User: A glutamate on a helix of the target, a bacterial transposase IS200-like domain-containing protein, accepts hydrogen bonds from neighboring serines of this nanobody. What surrounds it?

Target: MSHTYAQNMIHVVFSTKDRRKSISLEFQPKMWAYSAAICKKQGIFVHAVGGMEDHVHFLIQVPPTMALAKAVLAIKSNSSRWANEEGHTFAWQQGCAPFSVSASIVPAVVRYIRDQKAHHRKMSFDEEFLVLLKKHGIEFDPNFVFG

Starting nanobody: QVQLVESGGGLVQAGDSLRLSCAASGRTSNYPLMGWFRQALGKEREFVAVIALSSDVAYYTDSVKGRFTISRDNAKNTVYLQMNSLKPEDTAVYYCARGRVLLRYSISSEENWPYWGQGTQVTVSS

The two are predicted to dock like this:
């Protein structure tokens, strides 16, 4: 009966509008914590959240009764509103990139998300995105238009 | 502002090789992707290859895999397209482009590629 856990895990990536560096190093801990709190209120379990000045990663489990698009919208709309209320000029880029994650690689994905600063010392989001497409066997030109 | 200048096009016979170059000038840290596109007479422009400026990752359209190789020389701000085993169907104007990932759009979509070179003609005779 535990075989369903591997199928529910989603690594979701999205970026700031126009890739602006809107999530300063000082703001990031608050943004990550607030976004996790949004997920908790929505019944979305968060294994990890982390990112850089221009993008964010989540590893989440979405309830079976909730569409992934609804989950992403709730995270984006509430975090954007809150960031602006906190005095930041902030918007997310429309769209997101969801990747299915098996239970066997969850610890590695959690570590990857927590270690984002190290990953981006030499690597742009654009390179990271291409690497993610390759690792997941997704065709080069995916159509992830929602959120 | 970014300017892109292609070179290396020409007339060759089927089976020949050519190397295209794309020299970039100007600077923007917001556009870390360089790509090659081509447009044959009477057809829409199509994606050929992409490389990130600080990456070992490149992607190719299926029709050129194994024959074309994209590479970069960051010291010269130059990207190359090595085209081997050329076929008449490779005849096109080849454009280099500079862009970035915006998740709303497919990677080949014009919105991801704000900067284009003027193009260089490649003609492959049978």
């Amino acid at each position: 009966m535990s075989h369903t856990y591997a199928q529910n895990m989603i690594h979701v990536v999205f970026s700031t509008k126009d890739r602006r560096k809107s999530i300063s190093l000082e703001f990031q801990p608050k943004m990550w914590a607030y976004s996790a709190a949004i997920c908790k209120k929505q019944g979305i379990f968060v294994h990890a959240v982390g990112g850089m000045e221009d993008h964010v990663h989540f590893l989440i489990q979405v309830p079976p009764t909730m569409a992934l698009a609804k989950a992403v919208l709730a995270i984006k709309s509430n975090s954007s509103r809150w960031a602006n209320e906190e005095g930041h000029t902030f918007a997310w880029q429309q769209g997101c990139a969801p990747f299915s994650v098996s239970a066997s690689i969850v610890p590695a994905v959690v570590r990857y998300i927590r270690d984002q600063k190290a990953h981006h010392r030499k690597m742009s989001f654009d390179e990271e995105f291409l690497v993610l497409l390759k690792k997941h066997g997704i065709e080069f030109d995916p159509n992830f238009v929602f959120g | 502002q970014v300017q892109l200048v292609e070179s290396g096009g020409g007339l060759v016979q089927a089976g020949d090789s050519l190397r295209l170059s794309c020299a970039a000038s100007g600077r923007t840290s917001n556009y870390p992707l360089m790509g090659w596109f081509r447009q044959a007479l009477g057809k829409e422009r199509e994606f050929v290859a992409v490389i990130a400026l600080s990456s070992d990752v490149a992607y190719y359209t299926d029709s050129v895999k194994g024959r074309f190789t994209i590479s970069r020389d960051n010291a010269k701000n130059t990207v190359y397209l090595q085209m081997n085993s050329l076929k008449p169907e490779d005849t096109a104007v080849y454009y280099c482009a500079r862009g970035r990932v915006l998740l709303r759009y497919s990677i080949s979509s014009e919105e991801n590629w704000p900067y284009w070179g003027q193009g260089t003609q490649v003609t492959v005779s049978s």

Expert: That is target E127. Its helix, roughly F125 to K134, meets the binder's CDR1 and CDR2, while CDR3 also reaches target F14, the loop residues D18, R19 and Q94, and F140. Numbering is sequential along each chain, not an antibody scheme. Every structure and binding effect here is computed, not measured.

User: Binder S54 in CDR2 hydrogen-bonds to target E127 and the K122 backbone. Would S54Y be worth keeping?

Expert: No, predicted binding declines. The tyrosine rests against E127 and bonds to it through its backbone, but the K122 bond is gone. Although the binder gains contacts at target P142 and N143, the ring may be too bulky here.

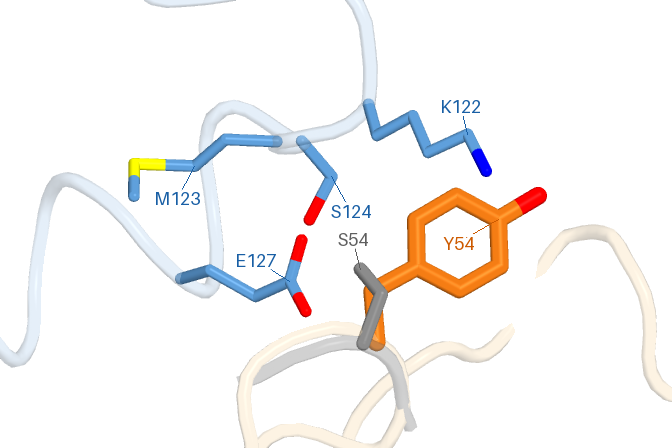
S54Y near target K122 and E127, with the old side chain gray, the new one orange and target residues blue. Only one of the repeated predictions is pictured each time, with dashes for its possible hydrogen bonds; some don't hold up in repeat predictions, and the text doesn't count them.

User: Binder L103 in CDR3 nestles among target F14, G95, C96, F125 and F129. Should L103F leave binding intact, or change it?

Expert: Change it for the worse, in the prediction. Phenylalanine keeps those neighbors and adds target V13, S15 and A97. Touching more is not fitting better: a rigid ring probably crowds this hydrophobic pocket.

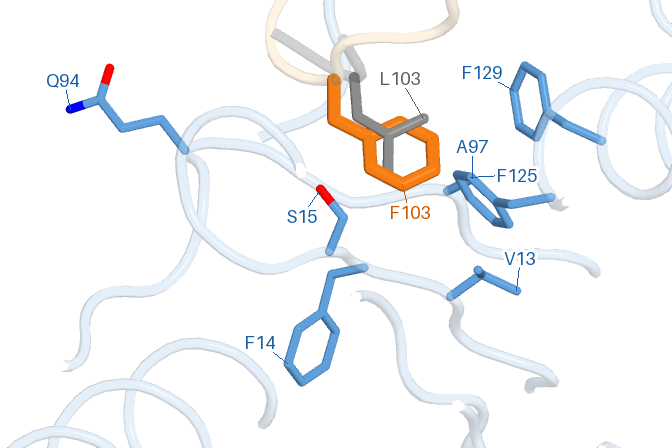
L103F among target F14, F125 and F129.

User: Binder I107 in CDR3 leans on target F140. Is I107S expected to increase affinity?

Expert: No change is expected. Serine only grazes target N143, and binder R104 loses some contact with Q94. New contacts from binder F37 and F47 to target P142, and from binder Y59 to E139, may compensate.

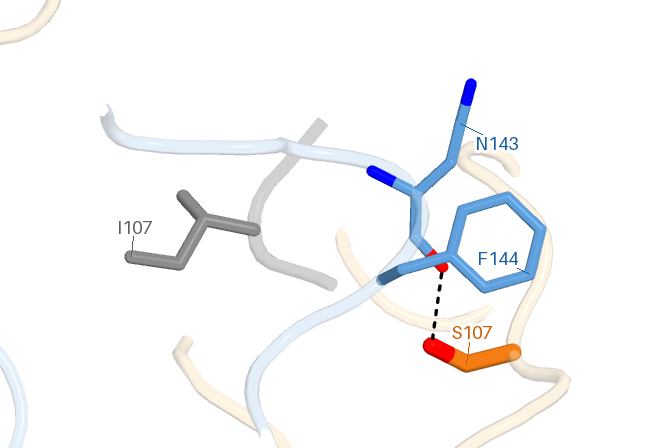
I107S near target N143 and F144, with the designs superimposed.

User: S54G removes the serine side chain facing target K122 and E127. Which is predicted to bind more tightly, this variant or the running best?

Expert: Neither; they look equivalent. Glycine only brushes E127, and binder Y59 loses target K134. The serine's hydrogen bonds seem dispensable, which suggests that tyrosine's problem is size.

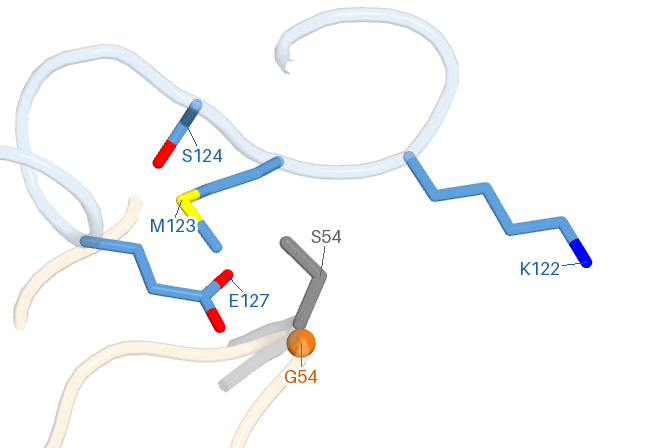
S54G beside target K122 and E127.

User: Binder L33 in CDR1 lies against target D126. With L33F, should we expect improvement?

Expert: No, expect a steep decline. No reliable bound arrangement emerges, so there are no new contacts to read. Perhaps the ring cannot fit against the helix.

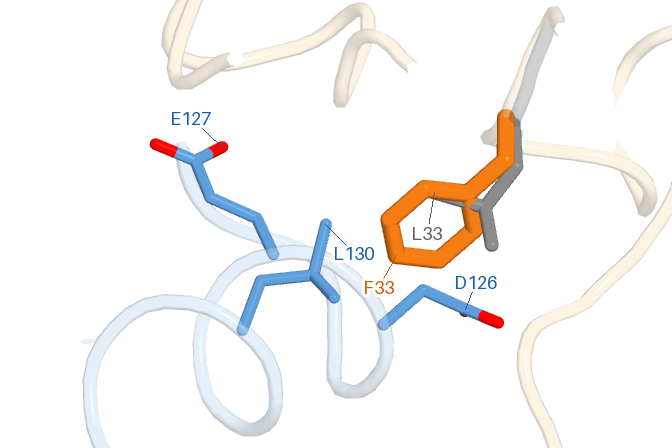
L33F near target D126, E127 and L130, with the designs superimposed.

User: Binder S55 in CDR2 hydrogen-bonds to target E127. Would S55R be worth adopting?

Expert: No, predicted binding falls sharply, and the complex has no dependable model. Arginine might seem a natural partner for glutamate, but it may be too long for a spot where serine already reaches.

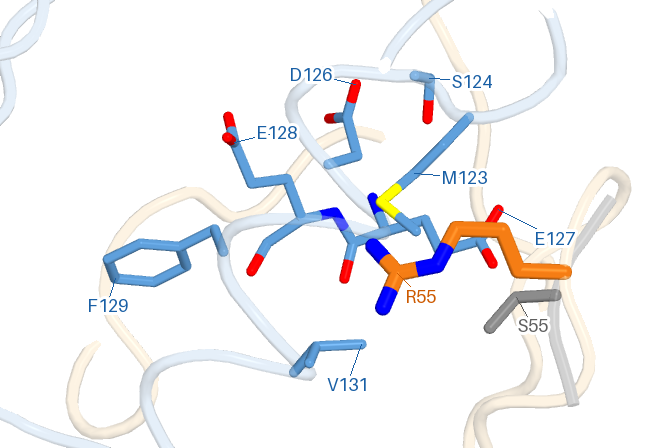
S55R near target D126, E127 and E128, with the designs superimposed.

User: Binder Y59 in CDR2 touches target K134 and F140. Should I expect Y59F to alter binding?

Expert: It should leave binding intact. Phenylalanine keeps those contacts and adds target L130 and L133, while binder P32 picks up E127. The hydroxyl apparently contributes little.

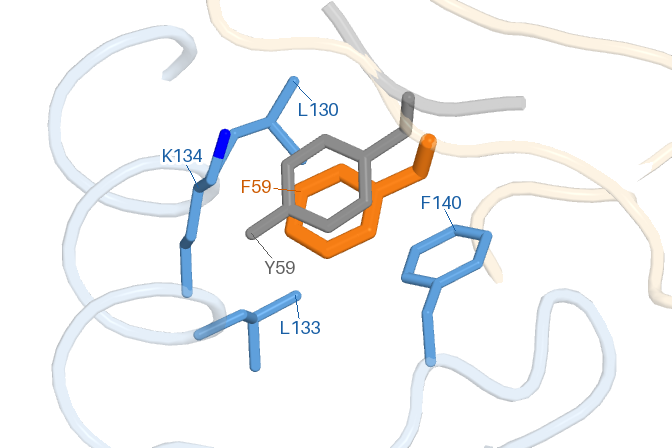
Y59F beside target L130, L133, K134 and F140.

User: Y59N takes that ring away from target K134 and F140 altogether. Is affinity expected to rise?

Expert: No, it is expected to stay about level. Asparagine retains only F140, so even the ring seems optional.

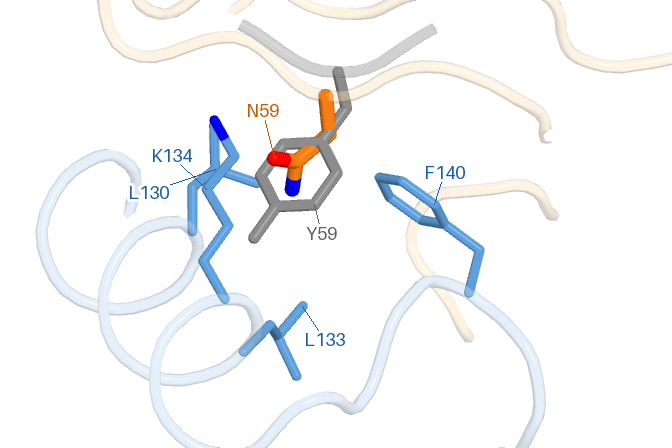
Y59N near target K134 and F140.

User: I107V shortens the binder side chain resting on target F140. How does it compare with the running best?

Expert: They are predicted to bind about equally. Valine keeps F140 and also meets target F129. Since serine is tolerated too, this position probably depends little on hydrophobic bulk.

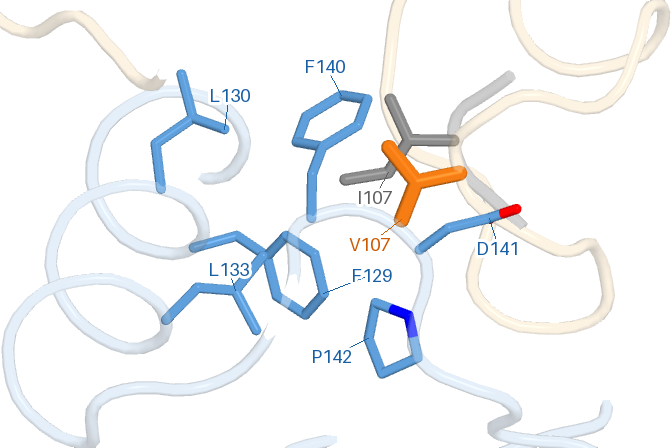
I107V near target F129 and F140.

User: Binder S108 in CDR3 has no consistent target contact. Would S108D be expected to improve the binder?

Expert: No, expect a decline. Aspartate settles against target F140. A charge beside a hydrophobic ring, with acidic target D141 nearby, could be unfavorable.

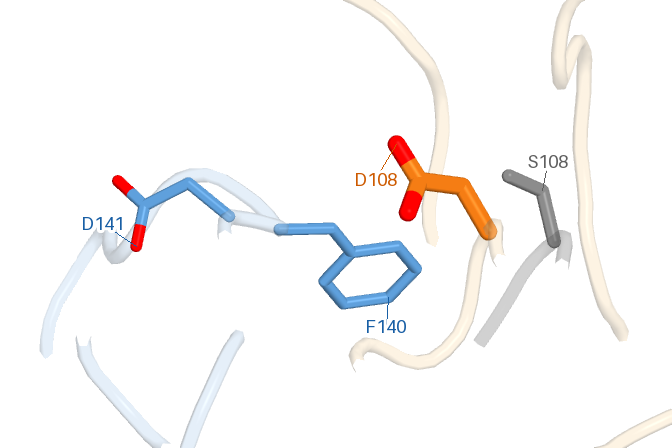
S108D beside target F140 and D141.

User: L33H puts histidine where binder leucine meets target D126. Is it worth keeping?

Expert: No, predicted binding weakens. The nanobody docks differently, with histidine touching target F146 and G147 and hydrogen-bonding to the F146 backbone. As with phenylalanine, a ring seems ill suited to the original spot.

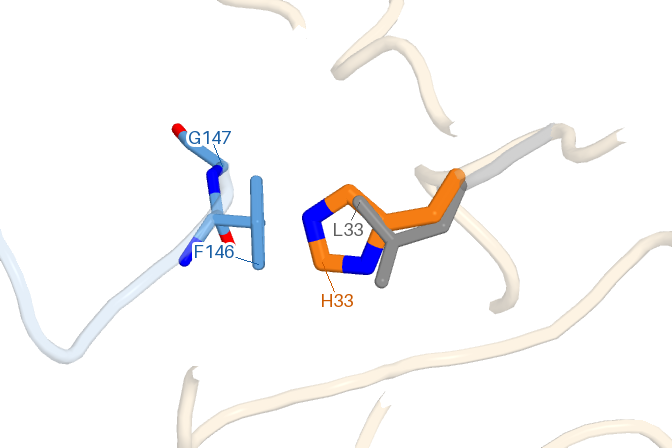
L33H near target F146 and G147, with the designs superimposed.

User: Binder S106 in CDR3 just skims target D141 and P142. Should S106P preserve binding, or change it?

Expert: Preserve it, by prediction. Proline rests against target F140 and P142, and binder L33 gains L130, while binder Y59 loses K134. These shifts may offset each other. The running best is still the starting design.

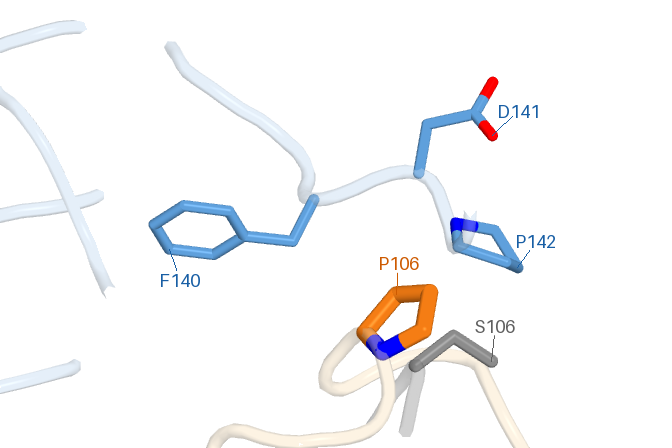
S106P beside target F140, D141 and P142.

User: Binder N112 in CDR3 makes no lasting contact with the target. Is N112A expected to increase affinity?

Expert: Yes, an increase is expected, and N112A is carried forward as the running best. Alanine makes no steady contact either. Elsewhere, binder L33 gains target L130, L102 gains R19, and I107 trades F140 for L133, while R104 lies less snugly against Q94. CDR3 may settle differently, but the contacts do not establish a cause.

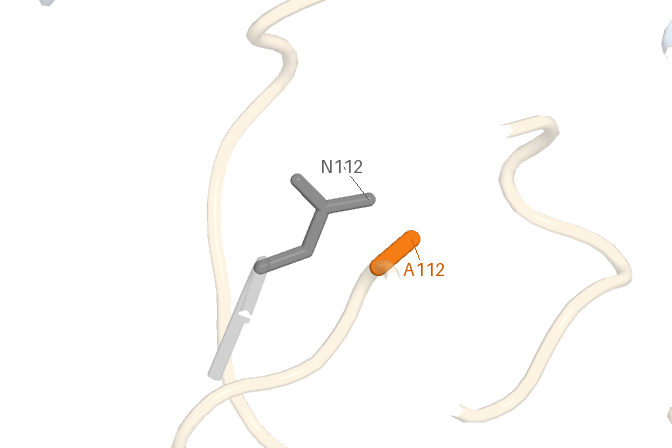
N112A, with no target residue close enough to draw.

User: In this running best, binder L103 touches target F14, F125 and F129. Which is predicted to bind more tightly, L103Y or the running best?

Expert: The running best, by a wide margin. The variant yields no trustworthy docking. Tyrosine plausibly repeats phenylalanine's crowding and adds a hydroxyl that is costly to bury.

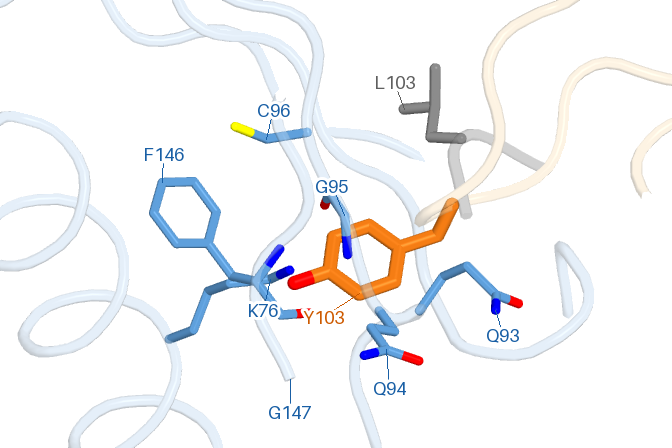
L103Y near target Q94, G95 and C96, with the designs superimposed.

User: Binder L33 now contacts both target D126 and L130. With N112A in place, should we expect L33F to help?

Expert: No, again expect a large decline, with no convincing model of the complex. The same result in both backgrounds suggests a local limit on shape.

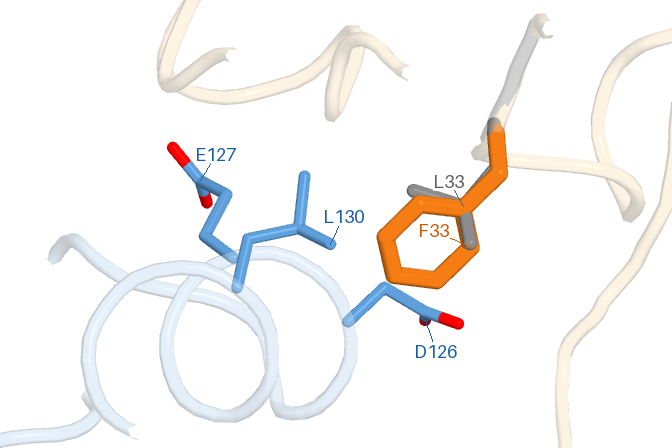
L33F in the N112A background near target D126 and L130, with the designs superimposed.

User: Binder L102 in CDR3 lies against target D18 and R19. Would L102D be worth keeping?

Expert: Yes, predicted binding improves, and it joins the running best. Aspartate hydrogen-bonds to target Q93, which binder R104 now touches too. Binder R100 comes against target R19 despite their like charges, and binder L103 loses F125. These polar loops likely suit aspartate better than leucine, and its charge might ease the meeting of the arginines.

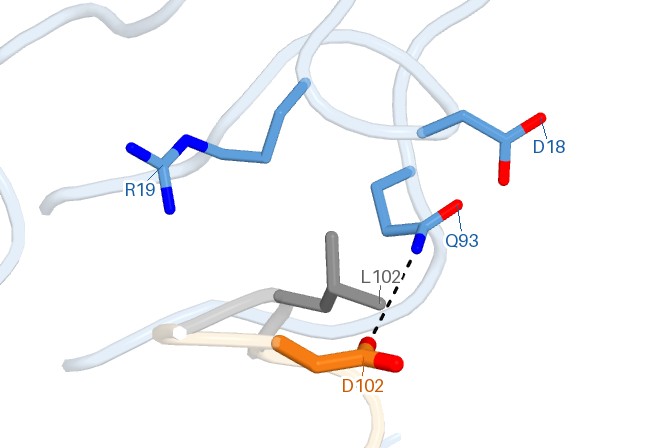
L102D near target D18, R19 and Q93.

User: Which design is best overall?

Expert: The L102D/N112A nanobody. It is predicted to bind far better than the start, with a confidently modelled interface.

Final nanobody: QVQLVESGGGLVQAGDSLRLSCAASGRTSNYPLMGWFRQALGKEREFVAVIALSSDVAYYTDSVKGRFTISRDNAKNTVYLQMNSLKPEDTAVYYCARGRVDLRYSISSEEAWPYWGQGTQVTVSS

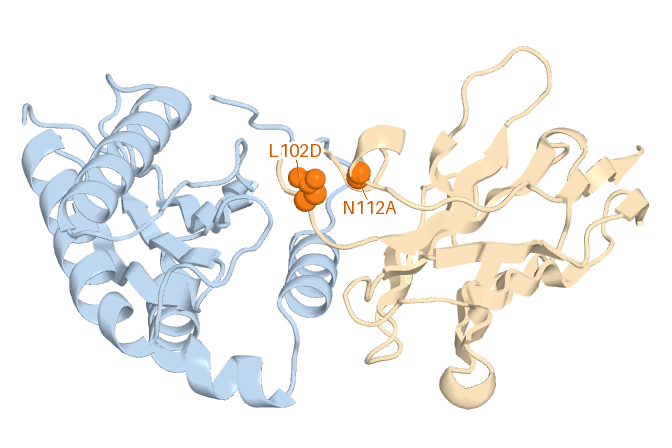
The whole final complex, with the target pale blue, the binder pale orange and the L102D/N112A side chains as orange spheres.

User: So what does this target want from a binder?

Expert: The predictions favor leucines at binder 33, against target D126 and L130, and at 103, against F14 and F129. They favor small residues facing target E127: serine at 55, and serine or glycine at 54. Aspartate at 102 suits target Q93, and alanine at 112 appears to help indirectly. Binder V101 and R104 anchor CDR3 through backbone hydrogen bonds, V101 to target R19 and D126 and R104 to Q94, though neither is tested by substitution.

Binder positions 59, 106 and 107 tolerate the substitutions tried, without predicted gain. The predictions argue against rings at 33, 54 and 103, arginine at 55 and aspartate at 108, even where a substitution adds contacts.